# A nanobody against the helical face of whitefly Protein C10

This site on Protein C10 from Bemisia tabaci asks a binder to cover a greasy helical surface without stranding the polar groups around it. Methionine, phenylalanine, proline and valine side chains lie among glutamines and charged residues, which are costly to remove from water unless they find new partners. The binder is a 122-residue nanobody. Every structure and binding outcome here is computed, not measured.

Target: MGDSSTFDVETAKAALMDILEAFEKHEQAPKLEQAKKNCGNDMLKTMQYVFPILVQIQMDVIKKYGFSDDRKGIVQFTQEIKVLEQEDETIMNLHGQIRSYFMPPINITNEALL

Starting nanobody: QVQLVESGGGLVQAGGSLRLSCAASGSGRIILFEGWYRQAPGKQRELVAVIFIDLGTFYADSVEGRSTISSDNAKNTVYLQLSSLKPEDTAVYYCNAGYWVNRSNFETEQYWGQGTQVTVSS

Structure prediction before any mutation:
């Protein structure tokens, strides 16, 4: 029974929260943390070693919401989130948090405090 | 083995536009990301733009608002549209792509093209 045509706001919030939780608790989360530590602020290394883990975790999670385990599935998921975030601030915030995992832990967070 | 071939570079006047293309060959693996880097004389190679498998994009601050990255999976080609070009955009532009070799252990390989020169005259 397919339900891909009715991915509503509440289901989207659940999926986004599951992705964020999985970044911390997925069986591959220790590899994610080690990769982020090893890459530091190097964007080339981050793209090579961190991004594959983040993308795979997302793909694993969205399968539970009816999206295929391939490029078509993650593209469709993201497009549906982009539509919903235009009308729901919580979805926009959750999606933004997911994007922040793709940023290296660099000097951006070391604002000039004094 | 994957080969990436850039094209579309050249000499352009400031304020002009160029469309760079990166054609990939020899791959049967799932692409994870494709991107563009550039290296000006005496500088380190820097990211310009990247597009991920989910079509998410990231742009360096220096080109945000002046560039668009896109892909055509049917042609195995990624494009970088540059507009409002400035002399400081002069550099060799390199295509880069990352592919999953084994998704279950996150093994990837990255490939680089040979580069295409972009020169922006004032």
């Amino acid at each position: 029974m397919g339900d891909s045509s009715t991915f509503d706001v509440e289901t989207a919030k659940a999926a986004l929260m599951d992705i964020l939780e999985a970044f911390e608790k997925h069986e591959q989360a220790p590899k994610l943390e080690q990769a982020k530590k090893n890459c530091g602020n190097d964007m080339l290394k981050t793209m090579q070693y961190v991004f594959p883990i983040l993308v795979q975790i997302q793909m694993d999670v969205i399968k539970k919401y009816g999206f295929s385990d391939d490029r078509k599935g993650i593209v469709q998921f993201t497009q549906e989130i982009k539509v919903l975030e235009q009308e729901d601030e919580t979805i926009m915030n959750l999606h933004g948090q997911i994007r922040s995992y793709f940023m290296p832990p660099i000097n951006i967070t070391n604002e000039a405090l004094l | 083995q994957v080969q990436l071939v850039e094209s579309g570079g050249g000499l352009v006047q400031a304020g002009g536009s160029l469309r760079l293309s990166c054609a990939a060959s020899g791959s049967g693996r799932i692409i994870l990301f494709e991107g563009w880097y550039r290296q000006a004389p005496g500088k380190q190679r820097e990211l310009v733009a990247v597009i991920f498998i989910d079509l998410g994009t990231f742009y360096a601050d220096s080109v945000e608002g002046r560039s668009t990255i896109s892909s055509d999976n049917a042609k195995n080609t990624v494009y970088l549209q540059l507009s409002s070009l400035k002399p400081e955009d002069t550099a060799v532009y390199y295509c880069n792509a990352g592919y999953w070799v084994n998704r279950s252990n996150f093994e990837t390989e990255q490939y680089w093209g040979q580069g295409t020169q972009v020169t922006v005259s004032s």

Numbering is sequential along each chain, not by an antibody scheme. All substitutions are in the binder. Each mutant is built on, and compared with, the parent sequence, meaning the best design so far.

## CDR2 and the CDR3 tip

Phe58Lys replaces a CDR2 ring that rests against target Met43 and Met103. The computed verdict is neutral for binding, and the parent stays. The pose shifts, with the lysine lying against target Met103 and Ile106. Its long hydrocarbon stem may stand in for the ring.

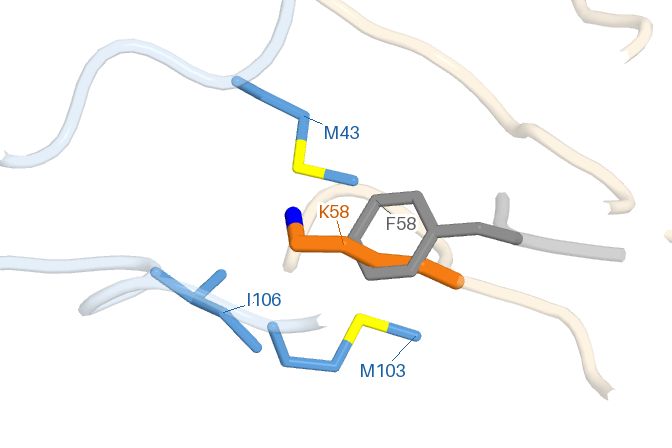
Phe58Lys beside target Met43, Met103 and Ile106, with the old side chain gray, the new one orange and target residues blue. In every panel, a dashed line is a polar contact in that particular model; some don't hold up in repeat predictions, and the text doesn't count them.

Gly56Ser changes a CDR2 residue with no steady contact, while Phe106Val shrinks a CDR3 ring touching target Gln28, Lys31, Pro52, Ile53 and Gln56. After both substitutions, the binder is predicted to bind far tighter, and this becomes the parent. Valine keeps those neighbours except Lys31, which now hydrogen-bonds to the backbone of binder Asn105. Binder Ser56 bonds to target Arg99, and binder Asp54 to target Thr78. A smaller side chain may let the loop settle closer, though this mutant cannot separate the two changes.

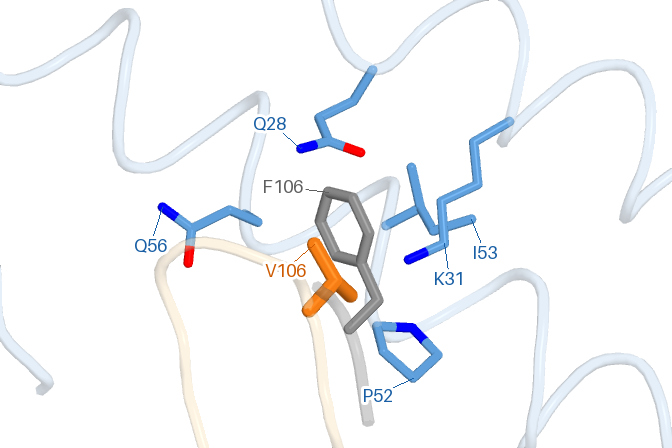
Phe106Val among target Gln28, Lys31, Pro52, Ile53 and Gln56.

Asp54Leu removes a CDR2 carboxylate that touches target Ile74 and hydrogen-bonds to target Thr78. This mutant is predicted to show much weaker binding than the parent. Leucine reaches target Ile74 and Phe102 but cannot bond to the threonine, and the hydrogen bonds from binder Ile53 and Ser56 also vanish. Aspartate probably steadies the whole loop.

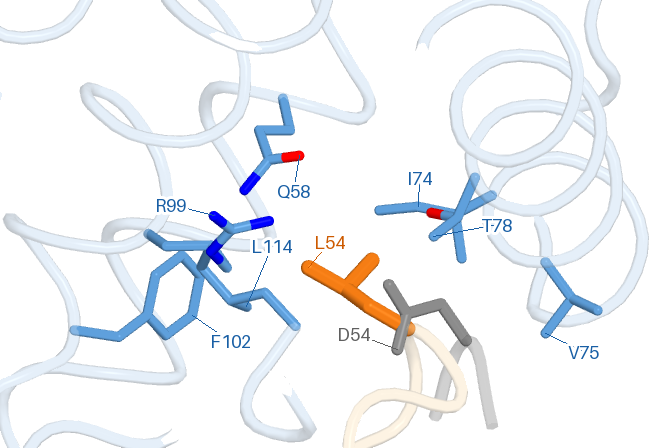
Asp54Leu near target Ile74, Thr78 and Phe102.

## Around target Pro52 and Gln56

Leu55Gly, Trp100Phe and Asn105Ser come together. Leu55 touches target Val75, Trp100 covers target Pro52, Val55 and Gln56, and the Asn105 backbone bonds to target Lys31. Predicted affinity declines sharply. Glycine makes no steady contact, phenylalanine keeps Pro52 and Val55, and serine only grazes Gln56. Hydrogen bonds are lost across CDR2 and CDR3, but no single substitution can be blamed.

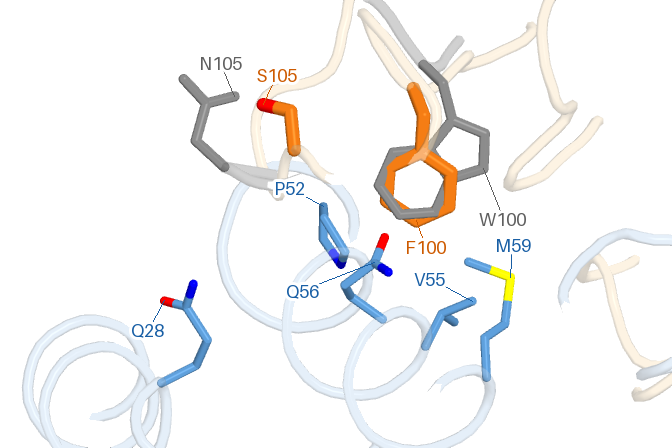
Trp100Phe and Asn105Ser near target Gln28, Pro52, Val55 and Gln56.

Leu32Trp, Phe52Tyr and Gln110Asp alter one residue in each CDR. Leu32 meets target Pro52 and Val55, Phe52 meets target Phe51 and Phe102, and Gln110 meets target Gln48. Per the model, binding moves downward. Tryptophan spreads over target Met47, Gln48, Phe51 and Pro52, tyrosine keeps only Phe51, and aspartate finds no partner. The CDR2 hydrogen bonds disappear, perhaps because added bulk displaces that loop.

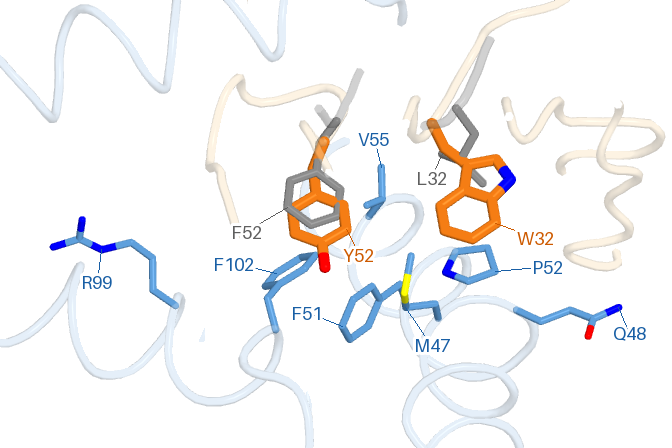
Leu32Trp and Phe52Tyr near target Met47, Phe51, Pro52 and Phe102.

Arg103Thr shortens a CDR3 residue that hydrogen-bonds to target Gln56, lies along target Met59, and engages target Asp69 through a salt bridge and a bond to its backbone. The computed verdict is strongly destabilizing for binding. Threonine offers only a backbone hydrogen bond to Gln56, and CDR2 loses contacts too. It apparently lacks the reach and charge to hold Asp69.

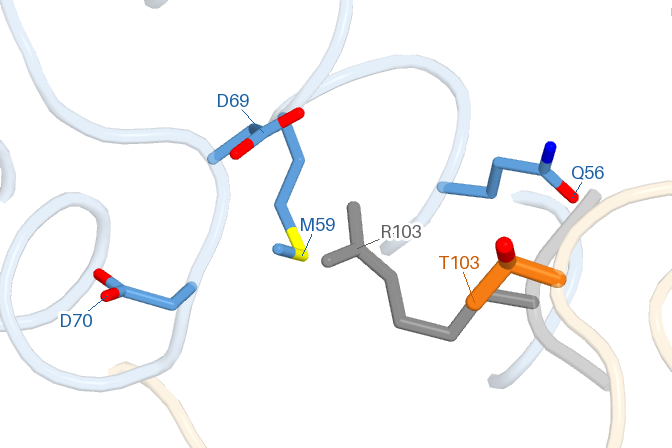
Arg103Thr near target Gln56, Met59 and Asp69.

Leu32Ile moves the branch point of a CDR1 side chain touching target Pro52 and Val55. After this substitution, the binder is expected to bind as before, so the parent stays. Isoleucine retains Pro52 and drops Val55. Similar size and hydrophobicity seem to suffice.

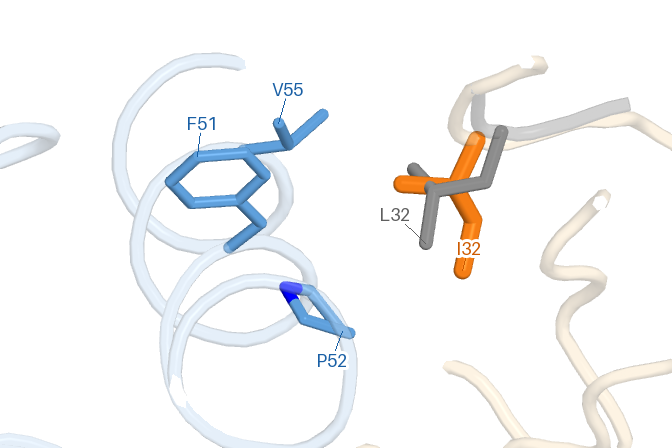
Leu32Ile beside target Phe51, Pro52 and Val55.

Arg103Ile puts a hydrocarbon in place of the arginine spanning target Gln56, Met59 and Asp69. This mutant is predicted to show weaker binding than the parent. Isoleucine just brushes Gln56 and Met59. It may mimic part of arginine's stem, but supplies none of its polar bonds.

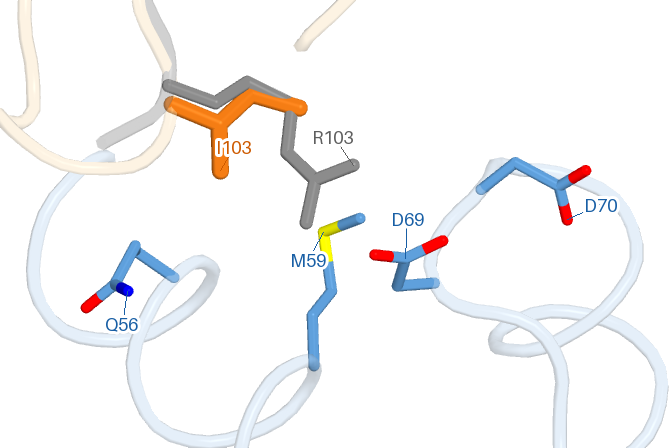
Arg103Ile near target Gln56, Met59 and Asp69.

Arg103Gly removes that side chain, the partner of target Asp69, altogether. Modelled affinity declines steeply. Glycine holds no steady contact, and binder Ile53 and Asp54 lose their hydrogen bonds, as with threonine. The arginine may therefore help position the binder beyond its own loop.

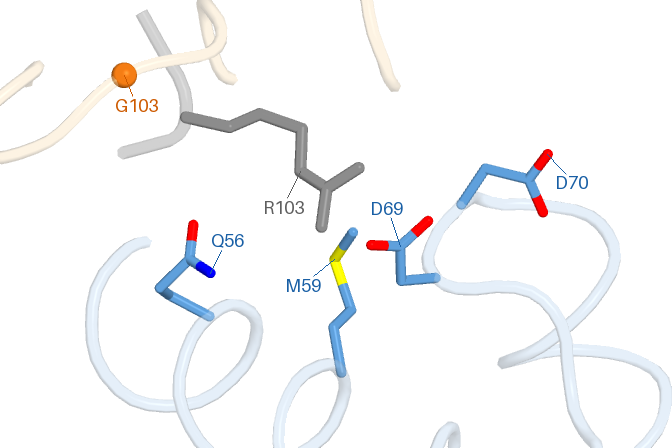
Arg103Gly near target Gln56, Met59 and Asp69.

## The target Arg71 helix and the Lys31 edge

Ile31Leu changes a CDR1 residue that only skims target Arg71. Per the model, binding moves upward, and Leu31 enters the parent. Leucine itself makes no steady contact. Elsewhere, binder Phe52 gains target Met47 and binder Ser56 loses its bond to target Arg99. These contacts do not clearly explain the gain.

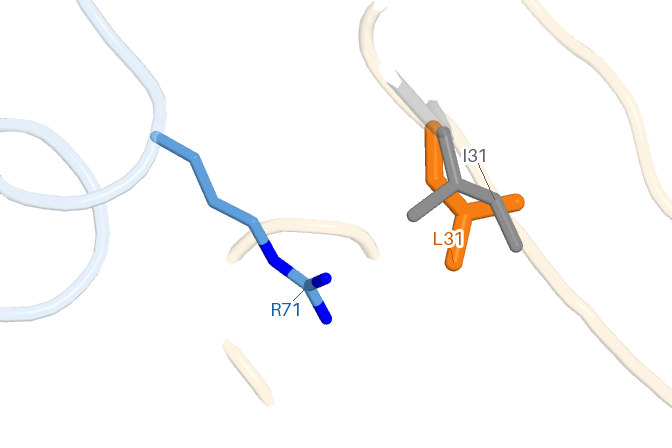
Ile31Leu near target Arg71.

Asp54Asn, Leu55Trp and Arg103Trp together replace the partners of target Thr78, Val75 and Asp69, respectively. The predicted verdict is severely destabilizing for binding. The model cannot place the binder reliably, so no new contacts can be read. Losing the arginine is a plausible contributor, but the other changes may matter too.

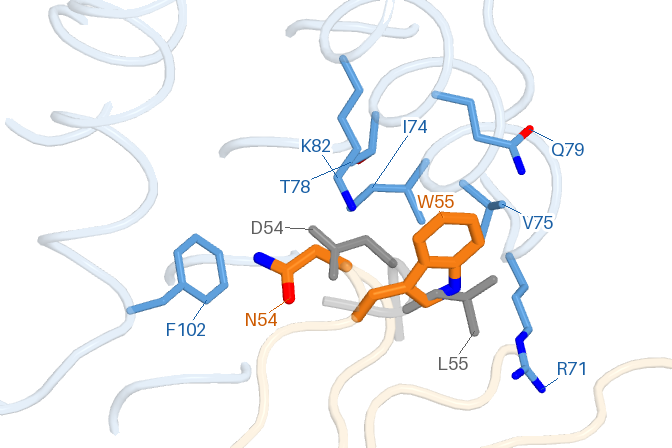
Asp54Asn and Leu55Trp near target Ile74, Val75 and Thr78.

Asp54Leu returns, now in the Leu31 parent, where aspartate still touches target Ile74 and bonds to target Thr78. After it, the binder is predicted to bind far more loosely. Leucine touches both residues, but the pose shifts and the binder Ile53 backbone again loses target Arg71. Nonpolar contact seems a poor replacement for a polar group here.

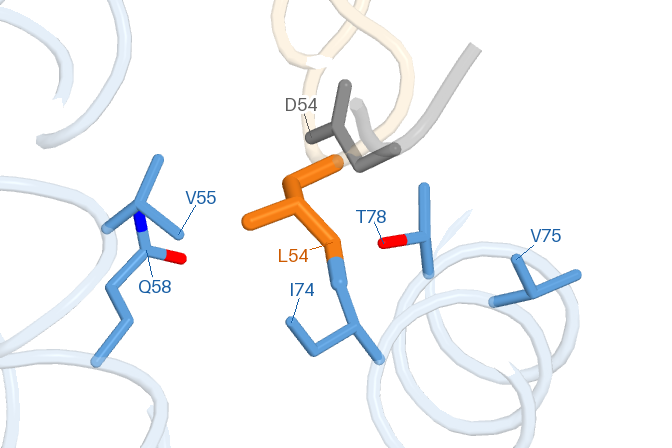
Asp54Leu beside target Ile74, Val75 and Thr78.

Val106Phe restores the original ring where valine meets target Pro52, Ile53 and Gln56. The mutant is expected to bind more weakly than the parent. Phenylalanine adds target Gln28 and Lys31, yet the backbone bond from binder Asn105 to Lys31 disappears. This reversal suggests that valine contributed to the earlier gain, probably by leaving room for that bond.

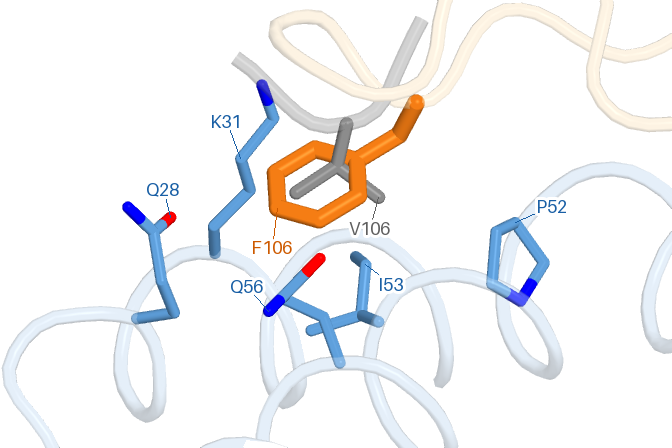
Val106Phe among target Gln28, Lys31, Pro52, Ile53 and Gln56.

## The target Met47 and Phe51 patch and its borders

Phe33Tyr, Phe58Lys and Trp100Phe are combined. Phe33 sits against target Met47 and Phe51, Phe58 has no steady contact in this parent, and Trp100 covers target Pro52, Val55 and Gln56. Predicted affinity improves, and all three carry forward. Tyrosine keeps the old ring's neighbours, lysine reaches target Met43 and Met103, and phenylalanine holds Val55 and Gln56. Binder Leu32 and Val50 gain target Phe51 and Met47, respectively, suggesting a snugger centre. Credit cannot be divided, although Trp100Phe evidently can be tolerated.

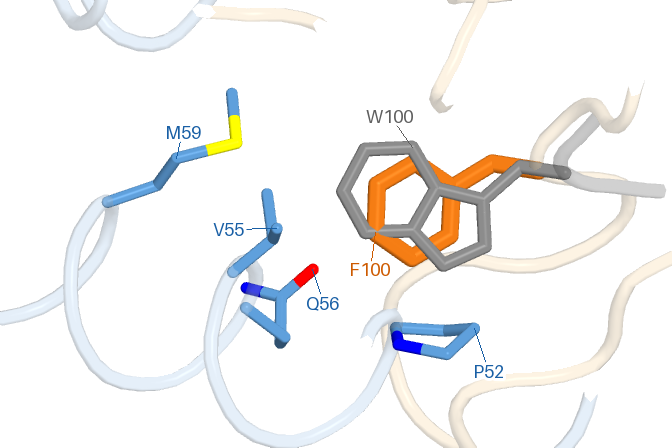
Trp100Phe beside target Pro52, Val55, Gln56 and Met59.

Leu32Phe, Lys58Thr and Tyr59Glu come next. Leu32 touches target Phe51, Pro52 and Val55, Lys58 touches target Met43 and Met103, and Tyr59 has no steady partner. Computed binding moves downward. Phenylalanine keeps only Pro52, threonine only Met103, and glutamate makes no lasting contact. Binder Tyr33 and Ile53 both lose target Phe51. Crowding at position 32 is one possible cause, but it is not isolated.

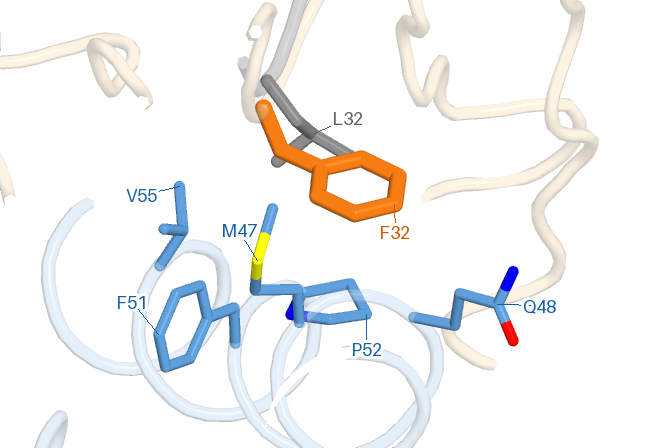
Leu32Phe near target Phe51, Pro52 and Val55.

Phe52Tyr, alone this time, adds a hydroxyl to the CDR2 ring touching target Phe51 and Met103. The modelled verdict is destabilizing for binding. Tyrosine keeps Phe51 and trades Met103 for target Met47. The hydroxyl gains no hydrogen bond to the target and is probably unwelcome among these nonpolar neighbours.

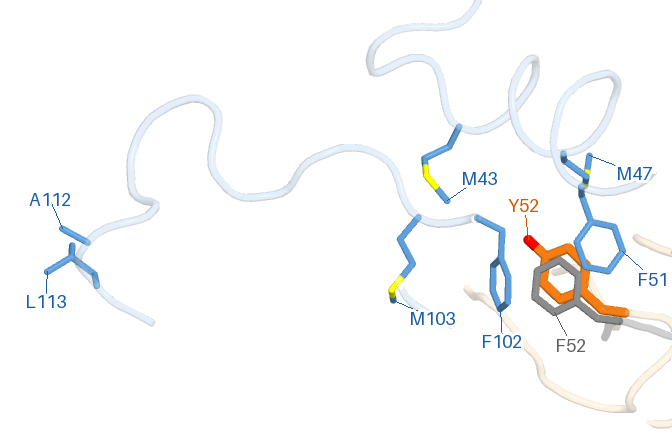
Phe52Tyr among target Met47, Phe51, Phe102 and Met103.

Tyr33Met and Phe100Val remove two rings, the first against target Met47 and Phe51, the second against target Val55 and Gln56. After these substitutions, the binder is expected to bind much more loosely. No trustworthy arrangement of the complex emerges. The broad aromatic faces may be needed to cover this surface, though either loss could be responsible.

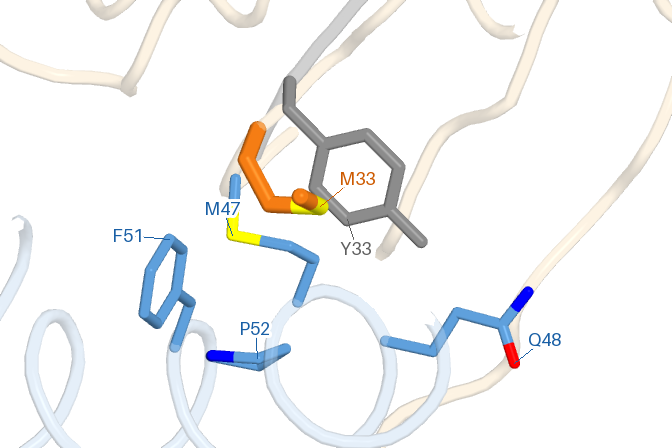
Tyr33Met near target Met47, Gln48, Phe51 and Pro52.

Gly98Leu adds a side chain at the base of CDR3, where glycine has no steady contact. The mutant is predicted to show stronger binding than the parent, and replaces it. Leucine takes over contact with target Gln48 from binder Gln110, while framework Leu47 of the binder gains target Leu44. The new side chain probably fills an empty space, and may also stiffen the loop.

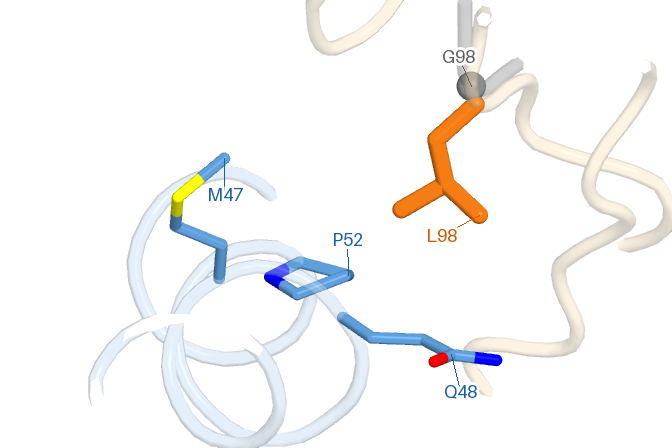
Gly98Leu beside target Met47, Gln48 and Pro52.

Arg103Ser places a small polar residue where arginine still engages target Gln56, Met59 and Asp69. Predicted affinity declines greatly. Serine makes only glancing contact with Gln56, and binder Leu32 and Tyr33 lose target Phe51. Polarity without length and charge appears insufficient, even with the other gains in place.

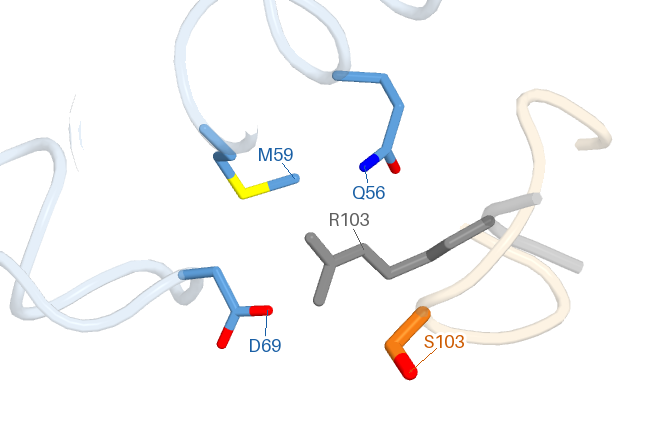
Arg103Ser near target Gln56, Met59 and Asp69.

## What the target wants

The best design is the Gly98Leu mutant, which also carries Ile31Leu, Phe33Tyr, Gly56Ser, Phe58Lys, Trp100Phe and Phe106Val. It is predicted to bind far better than the starting nanobody, with a confidently modelled interface.

Final nanobody: QVQLVESGGGLVQAGGSLRLSCAASGSGRILLYEGWYRQAPGKQRELVAVIFIDLSTKYADSVEGRSTISSDNAKNTVYLQLSSLKPEDTAVYYCNALYFVNRSNVETEQYWGQGTQVTVSS

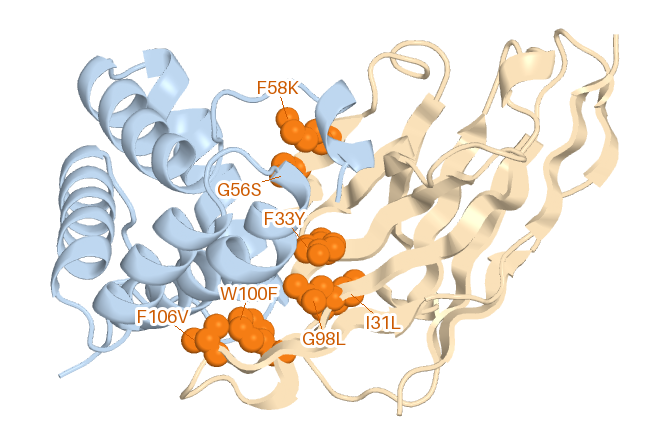
The final complex, with the target pale blue, the binder pale orange and side chains that differ from the start as orange spheres.

The predictions favor close nonpolar coverage of target Met47, Phe51, Pro52 and Val55. On the binder, that means a medium aliphatic residue at 32, aromatic rings at 33 and 100, and phenylalanine at 52. Leucine at 98 extends the coverage to target Gln48, and a compact valine at 106 appears to let the CDR3 backbone bond to target Lys31. Leucine at 31 is favored for unclear reasons, while 58 accepts either lysine or phenylalanine.

At the polar rim, the predictions most consistently favor binder Arg103, reaching past target Gln56 and Met59 to Asp69. They also prefer aspartate to leucine at 54, beside target Thr78, although the final model shows contact there without the hydrogen bond. The changes to avoid are short or uncharged residues at 103, leucine at 54, a hydroxyl on the ring at 52, phenylalanine at 106 and, less certainly, large rings at 32 or the joint loss of the rings at 33 and 100.